# A three-helix minibinder against an HNH domain protein

The starting design is a 64-residue minibinder whose three helices sit against a largely helical surface of its target, an HNH domain-containing protein from Weeksellaceae.

Target sequence: MQNYYSTEFHDIRICNNCQFQTIQRFDDCCENPDQIIVNDASFFPNFRLYKQCRNCGGAKRNFPLKYTDDIEVRGEFDLEYFERWRNKVSFDKKIVYESVSHSNYLSSPLGKYHRYLESPEWKAKRKIVFERDENICQECKKKPAFHVHHLTYQNIFNEKLEDLISVCTQCHSMIHYQELMKKIEDLKNKK

Starting binder: QLSLADKVIELAEKAVEDFSDPEDRDFLEFLIQRLEEAIDDDDDEKIEEIYEDLKYAVRMKASQ

Folding the sequences together gives this model.
């Protein structure tokens, strides 16, 4: 893997072989951390101490520091500044995860298949198959066809017309389940 | 105990219940045909590739 790009809070890496992208959040709260110890006044009269960054507001509120006489408290915890930082992190995460998820889908075999189904090539084959079959389901011979069914997947993405038949919705659903379960059982028996 | 091929077959069988859309079932049938060919060829590298493709597709459907 190599770096593809970075955002304010995440590093995105891409696999050279499969183009799959992974996301790694940076450990630091910002580019130039400057953490000071602050007291959260909302816990008065008890001390509740955090490290809060002066440059970005970032803090780890789930890891309070233990008070000791050696600790130099240099300010009060700034909740508004912390929340602005947290909102920036949350928004950056949302954008990065949506973008990477979309890119990973597009590069996947599933995404490639879905795009093929929307392609002019598939739509043209679909129309030809419906015309050949006179818009009638070839399985039941009774209902209008609304789907094109693969009899074989050997030529997927470049199918021959004889690989395809028109089917109604009911037959389409039934045939697929039955054929799929039969193929799975056949594979189990080949072992 | 299970071979790689056995693991892929088991995952494919479970995926049938999750892939209710017939067009998604078409994709699953395509993967199974690739798996059959890879098993017939004794091509472990291809079987692993198909396993990763199937795991990804299952994860995508689960997130819907």
């Amino acid at each position: 893997m190599q770096n593809y790009y970075s955002t304010e809070f995440h590093d995105i890496r891409i696999c050279n072989n499969c183009q799959f992208q992974t996301i790694q959040r940076f450990d630091d709260c910002c580019e130039n951390p400057d953490q000071i110890i602050v007291n959260d006044a909302s816990f008065f009269p008890n001390f509740r101490l955090y490290k809060q960054c002066r440059n970005c507001g970032g803090a780890k509120r789930n890891f309070p520091l233990k008070y000791t006489d050696d600790i130099e408290v240099r300010g009060e915890f700034d909740l508004e500044y912390f929340e602005r930082w947290r909102n920036k992190v949350s928004f950056d995460k949302k954008i990065v995860y949506e973008s990477v998820s979309h890119s990973n889908y597009l590069s996947s075999p599933l995404g490639k298949y879905h795009r093929y189904l929307e392609s002019p090539e598939w739509k043209a084959k679909r129309k030809i198959v419906f015309e050949r079959d006179e818009n009638i389901c070839q399985e039941c011979k009774k209902k209008p066809a609304f789907h094109v069914h693969h009899l074989t997947y050997q030529n997927i993405f470049n199918e021959k017309l004889e690989d395809l038949i028109s089917v109604c919705t009911q037959c389409h659903s039934m045939i697929h389940y039955q054929e799929l379960m039969k193929k799975i059982e056949d594979l189990k028996n080949k072992k | 105990q299970l071979s790689l091929a056995d693991k892929v077959i088991e995952l494919a069988e479970k995926a049938v219940e999750d892939f209710s859309d017939p067009e998604d079932r078409d994709f699953l049938e395509f993967l199974i045909q690739r798996l059959e060919e890879a098993i017939d060829d004794d091509d472990d590298e291809k079987i692993e590739e198909i396993y990763e493709d199937l795991k990804y597709a299952v994860r995508m459907k689960a997130s819907q």

The structures and binding changes here all come from computer predictions, not measurements.

On binder helix 1, I9, E13 and V16 lie along the target helix that carries Y177, I184 and L187. Helix 2 touches that helix too, and extends across the target's Y153 loop to a patch around L110 and Y113. Helix 3 rests near target Y105. Below, F20 and all residues numbered above 64 belong to the target, and the rest to the binder. Each trial modifies the parent sequence, meaning the best design so far.

## Helices 1 and 2 along the target's last helix

Trial 1. D6F with Q33K: keep or toss, binding-wise?

Result: Toss; predicted binding worsens sharply. In the parent sequence, D6 forms a salt bridge with target K191, and Q33 hydrogen-bonds to the backbone of Y153. The variant cannot be placed reliably, so losing those polar links is only a possible explanation.

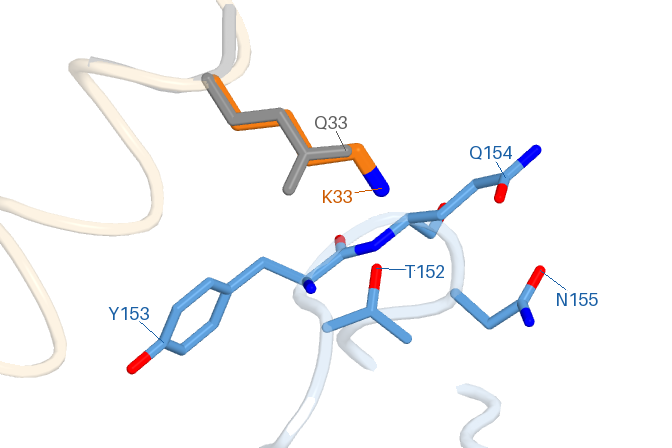
Q33K overlaid on the parent pose near target T152, Y153, Q154 and N155, with the old side chain gray, the new one orange and target residues blue. Each close-up shows one of several predicted models, with close polar atoms joined by dashes; the text counts only contacts that most of the models share.

Trial 2. How do E17R, E29D and I32E alter the interaction with the target?

Result: The predicted interaction is greatly diminished. Beforehand, E17 only grazes Y177, E29 hydrogen-bonds to Y153, and I32 nestles against K183 and I184. No dependable arrangement emerges afterward. A charge at the greasy I32 site could be costly because it must shed water, but that substitution is not tested alone.

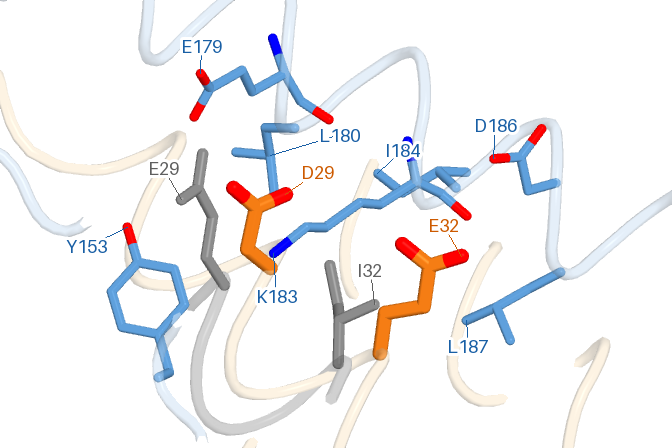
E29D and I32E overlaid on the parent pose near target Y153, L180, K183 and I184.

Trial 3. How would binding shift if the binder took on L35Y and E36R?

Result: It is predicted to weaken a great deal. L35 and E36 both lean on target L187, and E36 pairs with K190. The variant's position is uncertain, but tyrosine may crowd the site, and arginine would bring positive charge to a lysine-rich stretch.

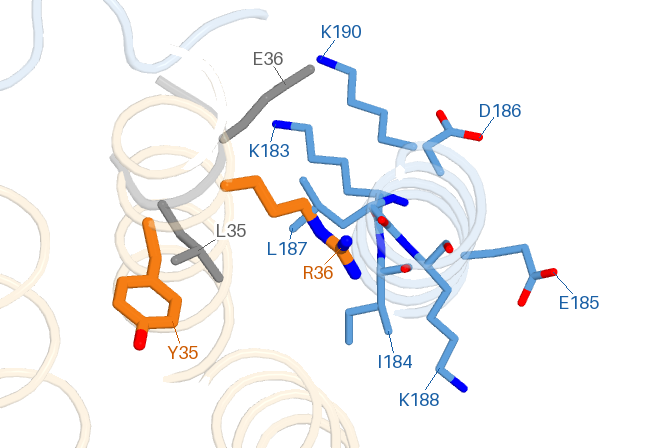
L35Y and E36R overlaid on the parent pose near target K183, L187 and K190.

## The start of helix 2 and the helix 3 flank

Trial 4. Could P22H, R25L and E52R cost the binder some of its grip?

Result: No, the modelled grip tightens. Where P22 touches only H172, H22 hydrogen-bonds to it and also reaches H147 and S173. L25 keeps arginine's contacts with H176 and L180 without the charge, while position 52 makes no lasting contact either way. Histidine's fit to this polar patch is a plausible contributor, and all three substitutions enter the parent sequence.

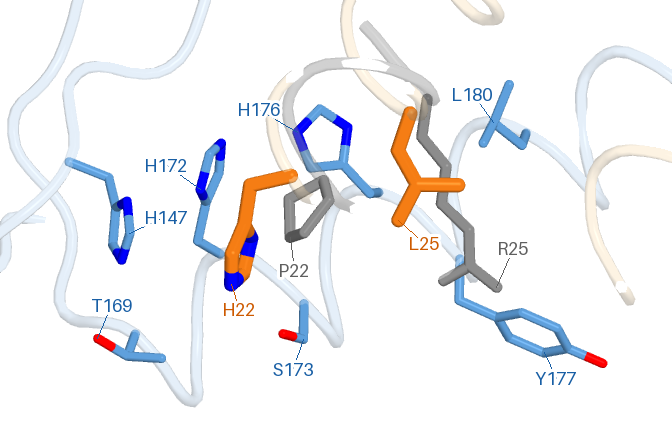
P22H and R25L beside target H147, H172, S173, H176 and L180.

Trial 5. What's the binding verdict on R34H, Y56L and R59I?

Result: Unfavorable: weaker predicted binding. Y56 hydrogen-bonds to the backbone of target Y105 and touches S108. L56 rests against N104 and Y105 but has no hydroxyl to make that bond. Positions 34 and 59 stay off the interface, while Q33 loses its hold on Y153. Either loss could matter, and the parent sequence stands.

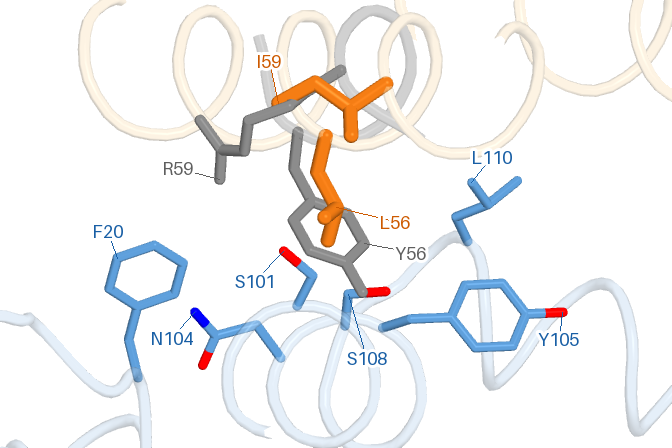
Y56L and R59I near target F20, N104, Y105 and S108.

Trial 6. Is the H22I, E23I variant a stronger binder?

Result: No, it is predicted to be weaker. Neither isoleucine settles on the target, so H22's hydrogen bond and packing disappear, as does E23's contact with L117. A hydrophobic side chain offers little unless its shape lets it reach a partner.

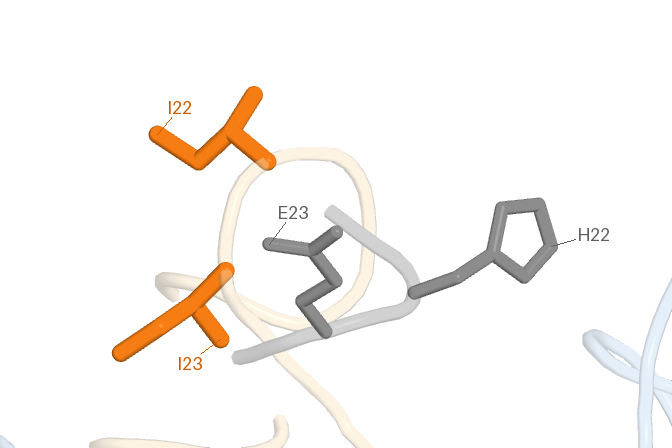
H22I and E23I, with the old binder overlaid on the new pose and no target residue near enough to draw.

## Helix 2 and its neighbors across the central patch

Trial 7. E29G with M60E: keep or toss?

Result: Keep; computed binding improves. E29 touches Y153 and L180 and hydrogen-bonds to H176, but it also sits near the negatively charged E179. Glycine gives up most of that contact and removes the repulsion, which may be the better bargain. E60 touches L110 just as methionine does. Both substitutions carry forward, with their separate effects unknown.

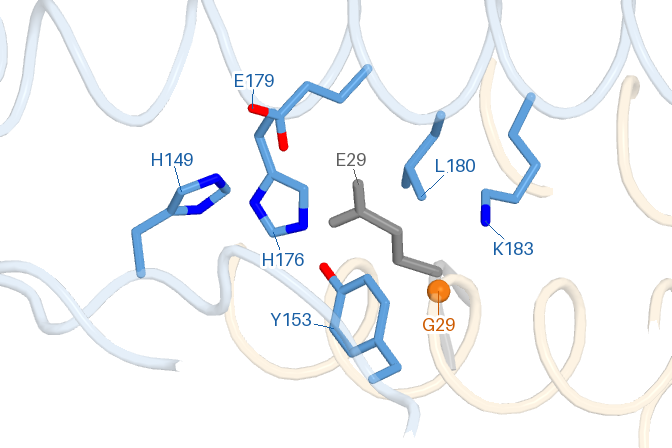
E29G near target Y153, H176, E179 and L180.

Trial 8. How do D24S and L35T alter the interaction?

Result: The modelled interaction is diminished. S24 merely brushes H114, losing aspartate's hydrogen bond. T35 still meets L187, though threonine offers less nonpolar surface and suits a helix less well. Either could explain the drop, which new hydrogen bonds from E17 to Y177 and H22 to H172 do not offset.

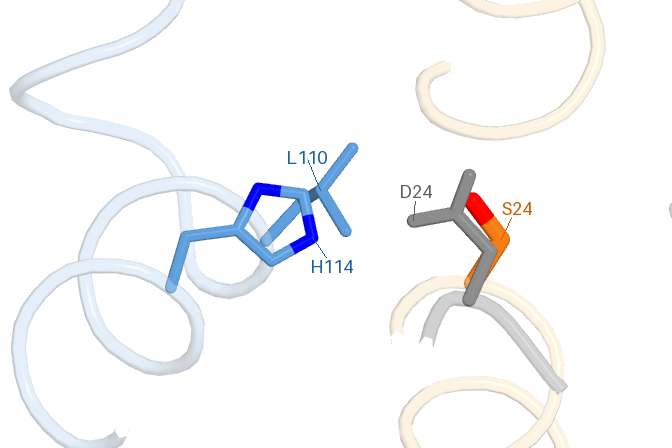
D24S near target L110 and H114.

Trial 9. How would binding shift with F27L and Q33N?

Result: It is expected to strengthen. L27 keeps phenylalanine's contacts with L110 and Y113 and trades P109 for H114, while E23 takes over from D24 in hydrogen-bonding to H114. N33 stays against Y153 but lacks glutamine's bond to K183. The smaller side chains may let helix 2 seat better, and both join the parent sequence.

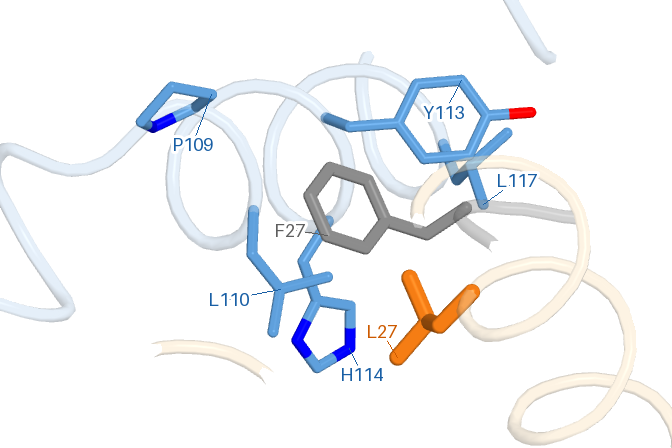
F27L beside target P109, L110, Y113 and H114.

Trial 10. Could F30W, E36S and Y56R cost the binder some grip?

Result: Yes, the predicted grip loosens greatly. W30 meets the same residues as F30: P109, L110, Y113 and I156. The visible losses lie elsewhere. S36 gives up the salt bridge that E36 now makes with K183, and R56 loses tyrosine's packing against S101, H102 and Y105, along with its hydrogen bond to H102. Those losses are likely contributors, though tryptophan's bulk cannot be excluded.

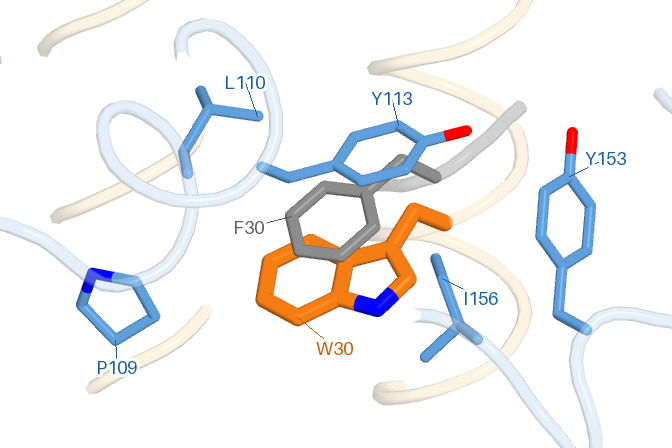
F30W among target P109, L110, Y113, Y153 and I156.

Trial 11. What's the verdict on L31A and D44Q?

Result: Indifferent: no real change in predicted binding. A31 scarcely reaches L110, which leucine rests against, and position 44 stays out of contact. The L31 contact may be dispensable, or gains such as a salt bridge from R59 to target E98 may compensate. Neither substitution is kept.

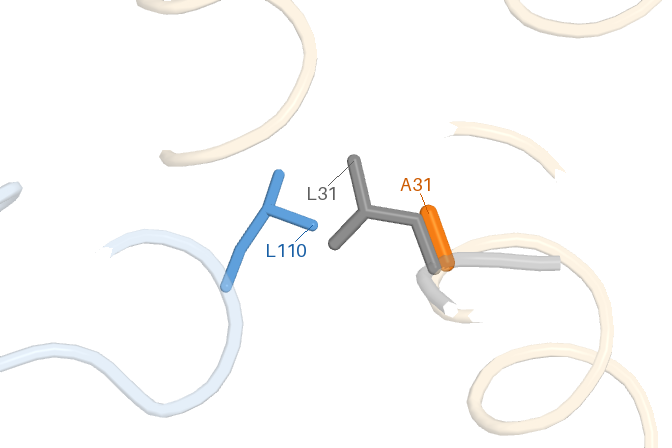
L31A beside target L110.

## The flanks around helices 1 and 3

Trial 12. Is the V16L, I32V, E49Q variant a stronger binder?

Result: No, it is predicted to bind about as well. L16 retains Y177, L180 and M181, and V32 retains L180 and K183, but both lose I184. Q49 touches P109 as glutamate does, and L28 picks up L180. The patch seems tolerant of modest hydrophobic swaps, and the parent sequence is unchanged.

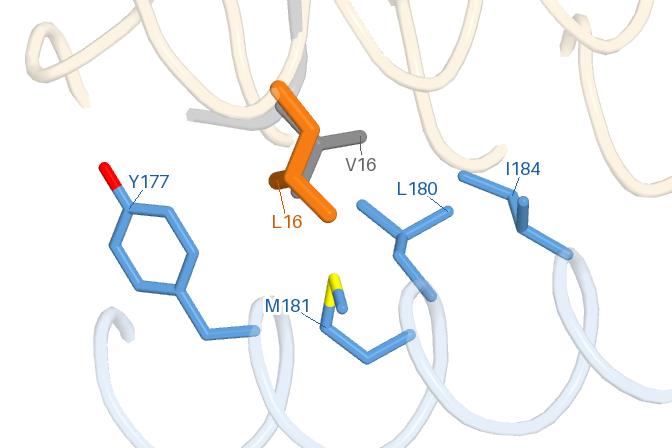
V16L against target Y177, L180, M181 and I184.

Trial 13. A62K with S63K: keep or toss?

Result: Either, as computed binding is essentially unaffected. Neither original residue holds the target, nor does K62, but K63 gains a salt bridge with E98. An ion pair at a helix tip may be worth little when water competes for both charges. The parent sequence stays.

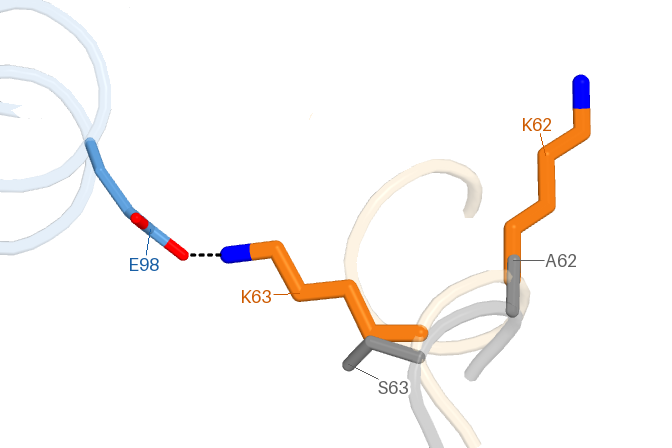
A62K and S63K with target E98.

Trial 14. How do L4T, V16L and I32V alter the interaction?

Result: They leave the predicted interaction about the same. Position 4 has no stable contact before or after. Positions 16 and 32 again release I184 while keeping their other partners, and L28 again reaches L180. This supports the tolerance seen in trial 12, and nothing is carried forward.

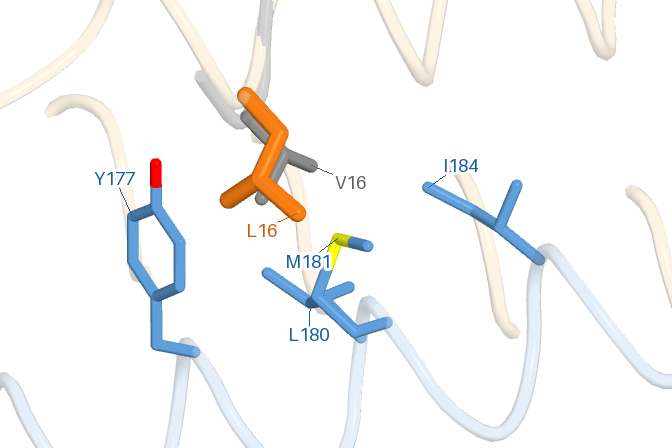
V16L beside target Y177, L180, M181 and I184.

Trial 15. How would binding shift with V16D, E36R and D53F?

Result: It is predicted to weaken drastically. In the parent sequence, V16 sits in a hydrophobic patch, E36 pairs with K183, and D53 hydrogen-bonds to S108 and the backbone of L110. The variant has no trustworthy placement, but each substitution looks mismatched: a charge among nonpolar residues, a positive group facing lysine, and a ring that cannot make those hydrogen bonds.

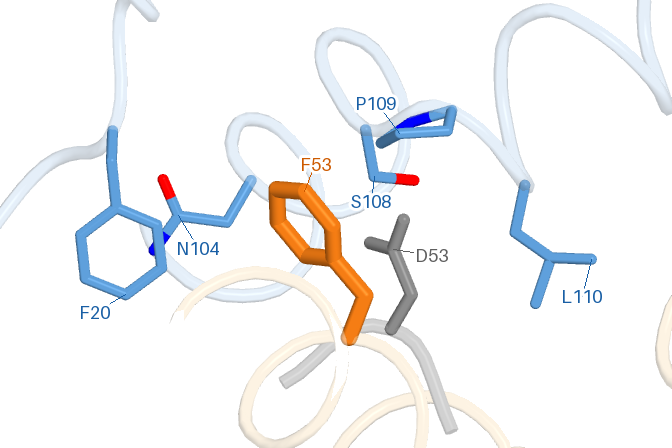
D53F near target F20, N104, S108, P109 and L110.

Trial 16. Could V16L and E23Q cost the binder some grip?

Result: No, the modelled grip stays much as before. L16 again loses I184 and keeps its other partners. Q23 preserves the bond to H114 and replaces a like-charge encounter with E118 by a hydrogen bond. That looks helpful, so the contacts do not fully explain the flat outcome. Neither substitution is adopted.

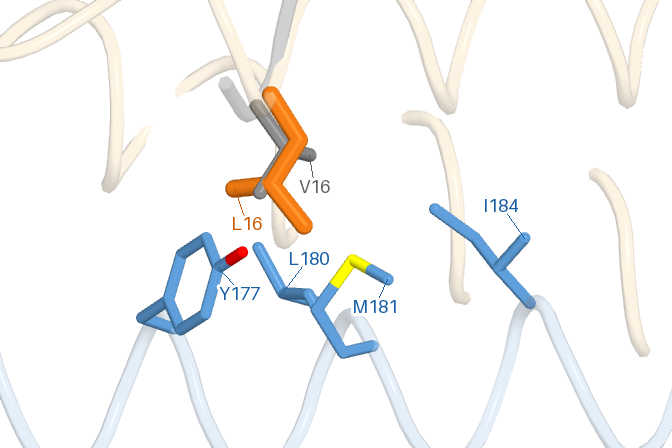
V16L near target Y177, L180, M181 and I184.

## The whole interface

The best design comes from trial 9 and carries P22H, R25L, F27L, E29G, Q33N, E52R and M60E. It is predicted to bind far better than the start, with a confidently modelled interface.

Final binder: QLSLADKVIELAEKAVEDFSDHEDLDLLGFLINRLEEAIDDDDDEKIEEIYRDLKYAVREKASQ

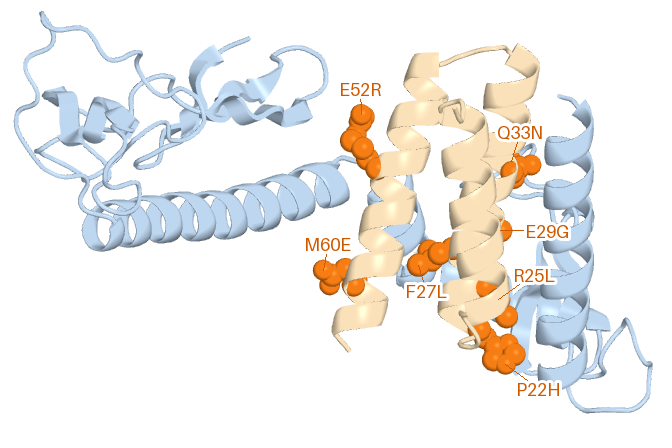
The final complex, with the target pale blue, the binder pale orange and side chains that differ from the start as orange spheres.

Every trial combines substitutions, so the preferences of single positions are inferences. Along the target's last helix, the predictions favor aliphatic side chains at binder positions 9, 16, 25, 32 and 35, with some latitude in size at 16 and 32. Around them, acidic D6, E13, E36 and D40 pair with target lysines.

In the center, they favor histidine at 22 against target H172, hydrogen-bonding groups at 26 and at 23 or 24 for the target's histidines, and hydrophobic L27 and F30 over L110 and Y113. Small, uncharged G29 and N33 sit near Y153. On helix 3, D53 supplies hydrogen bonds, while Y56 offers both a ring and a hydroxyl.

The predictions argue against charges at 16 or 32, arginine at 36, tyrosine or threonine at 35, and substitutions that strip the polar contacts from 6, 22, 53 or 56.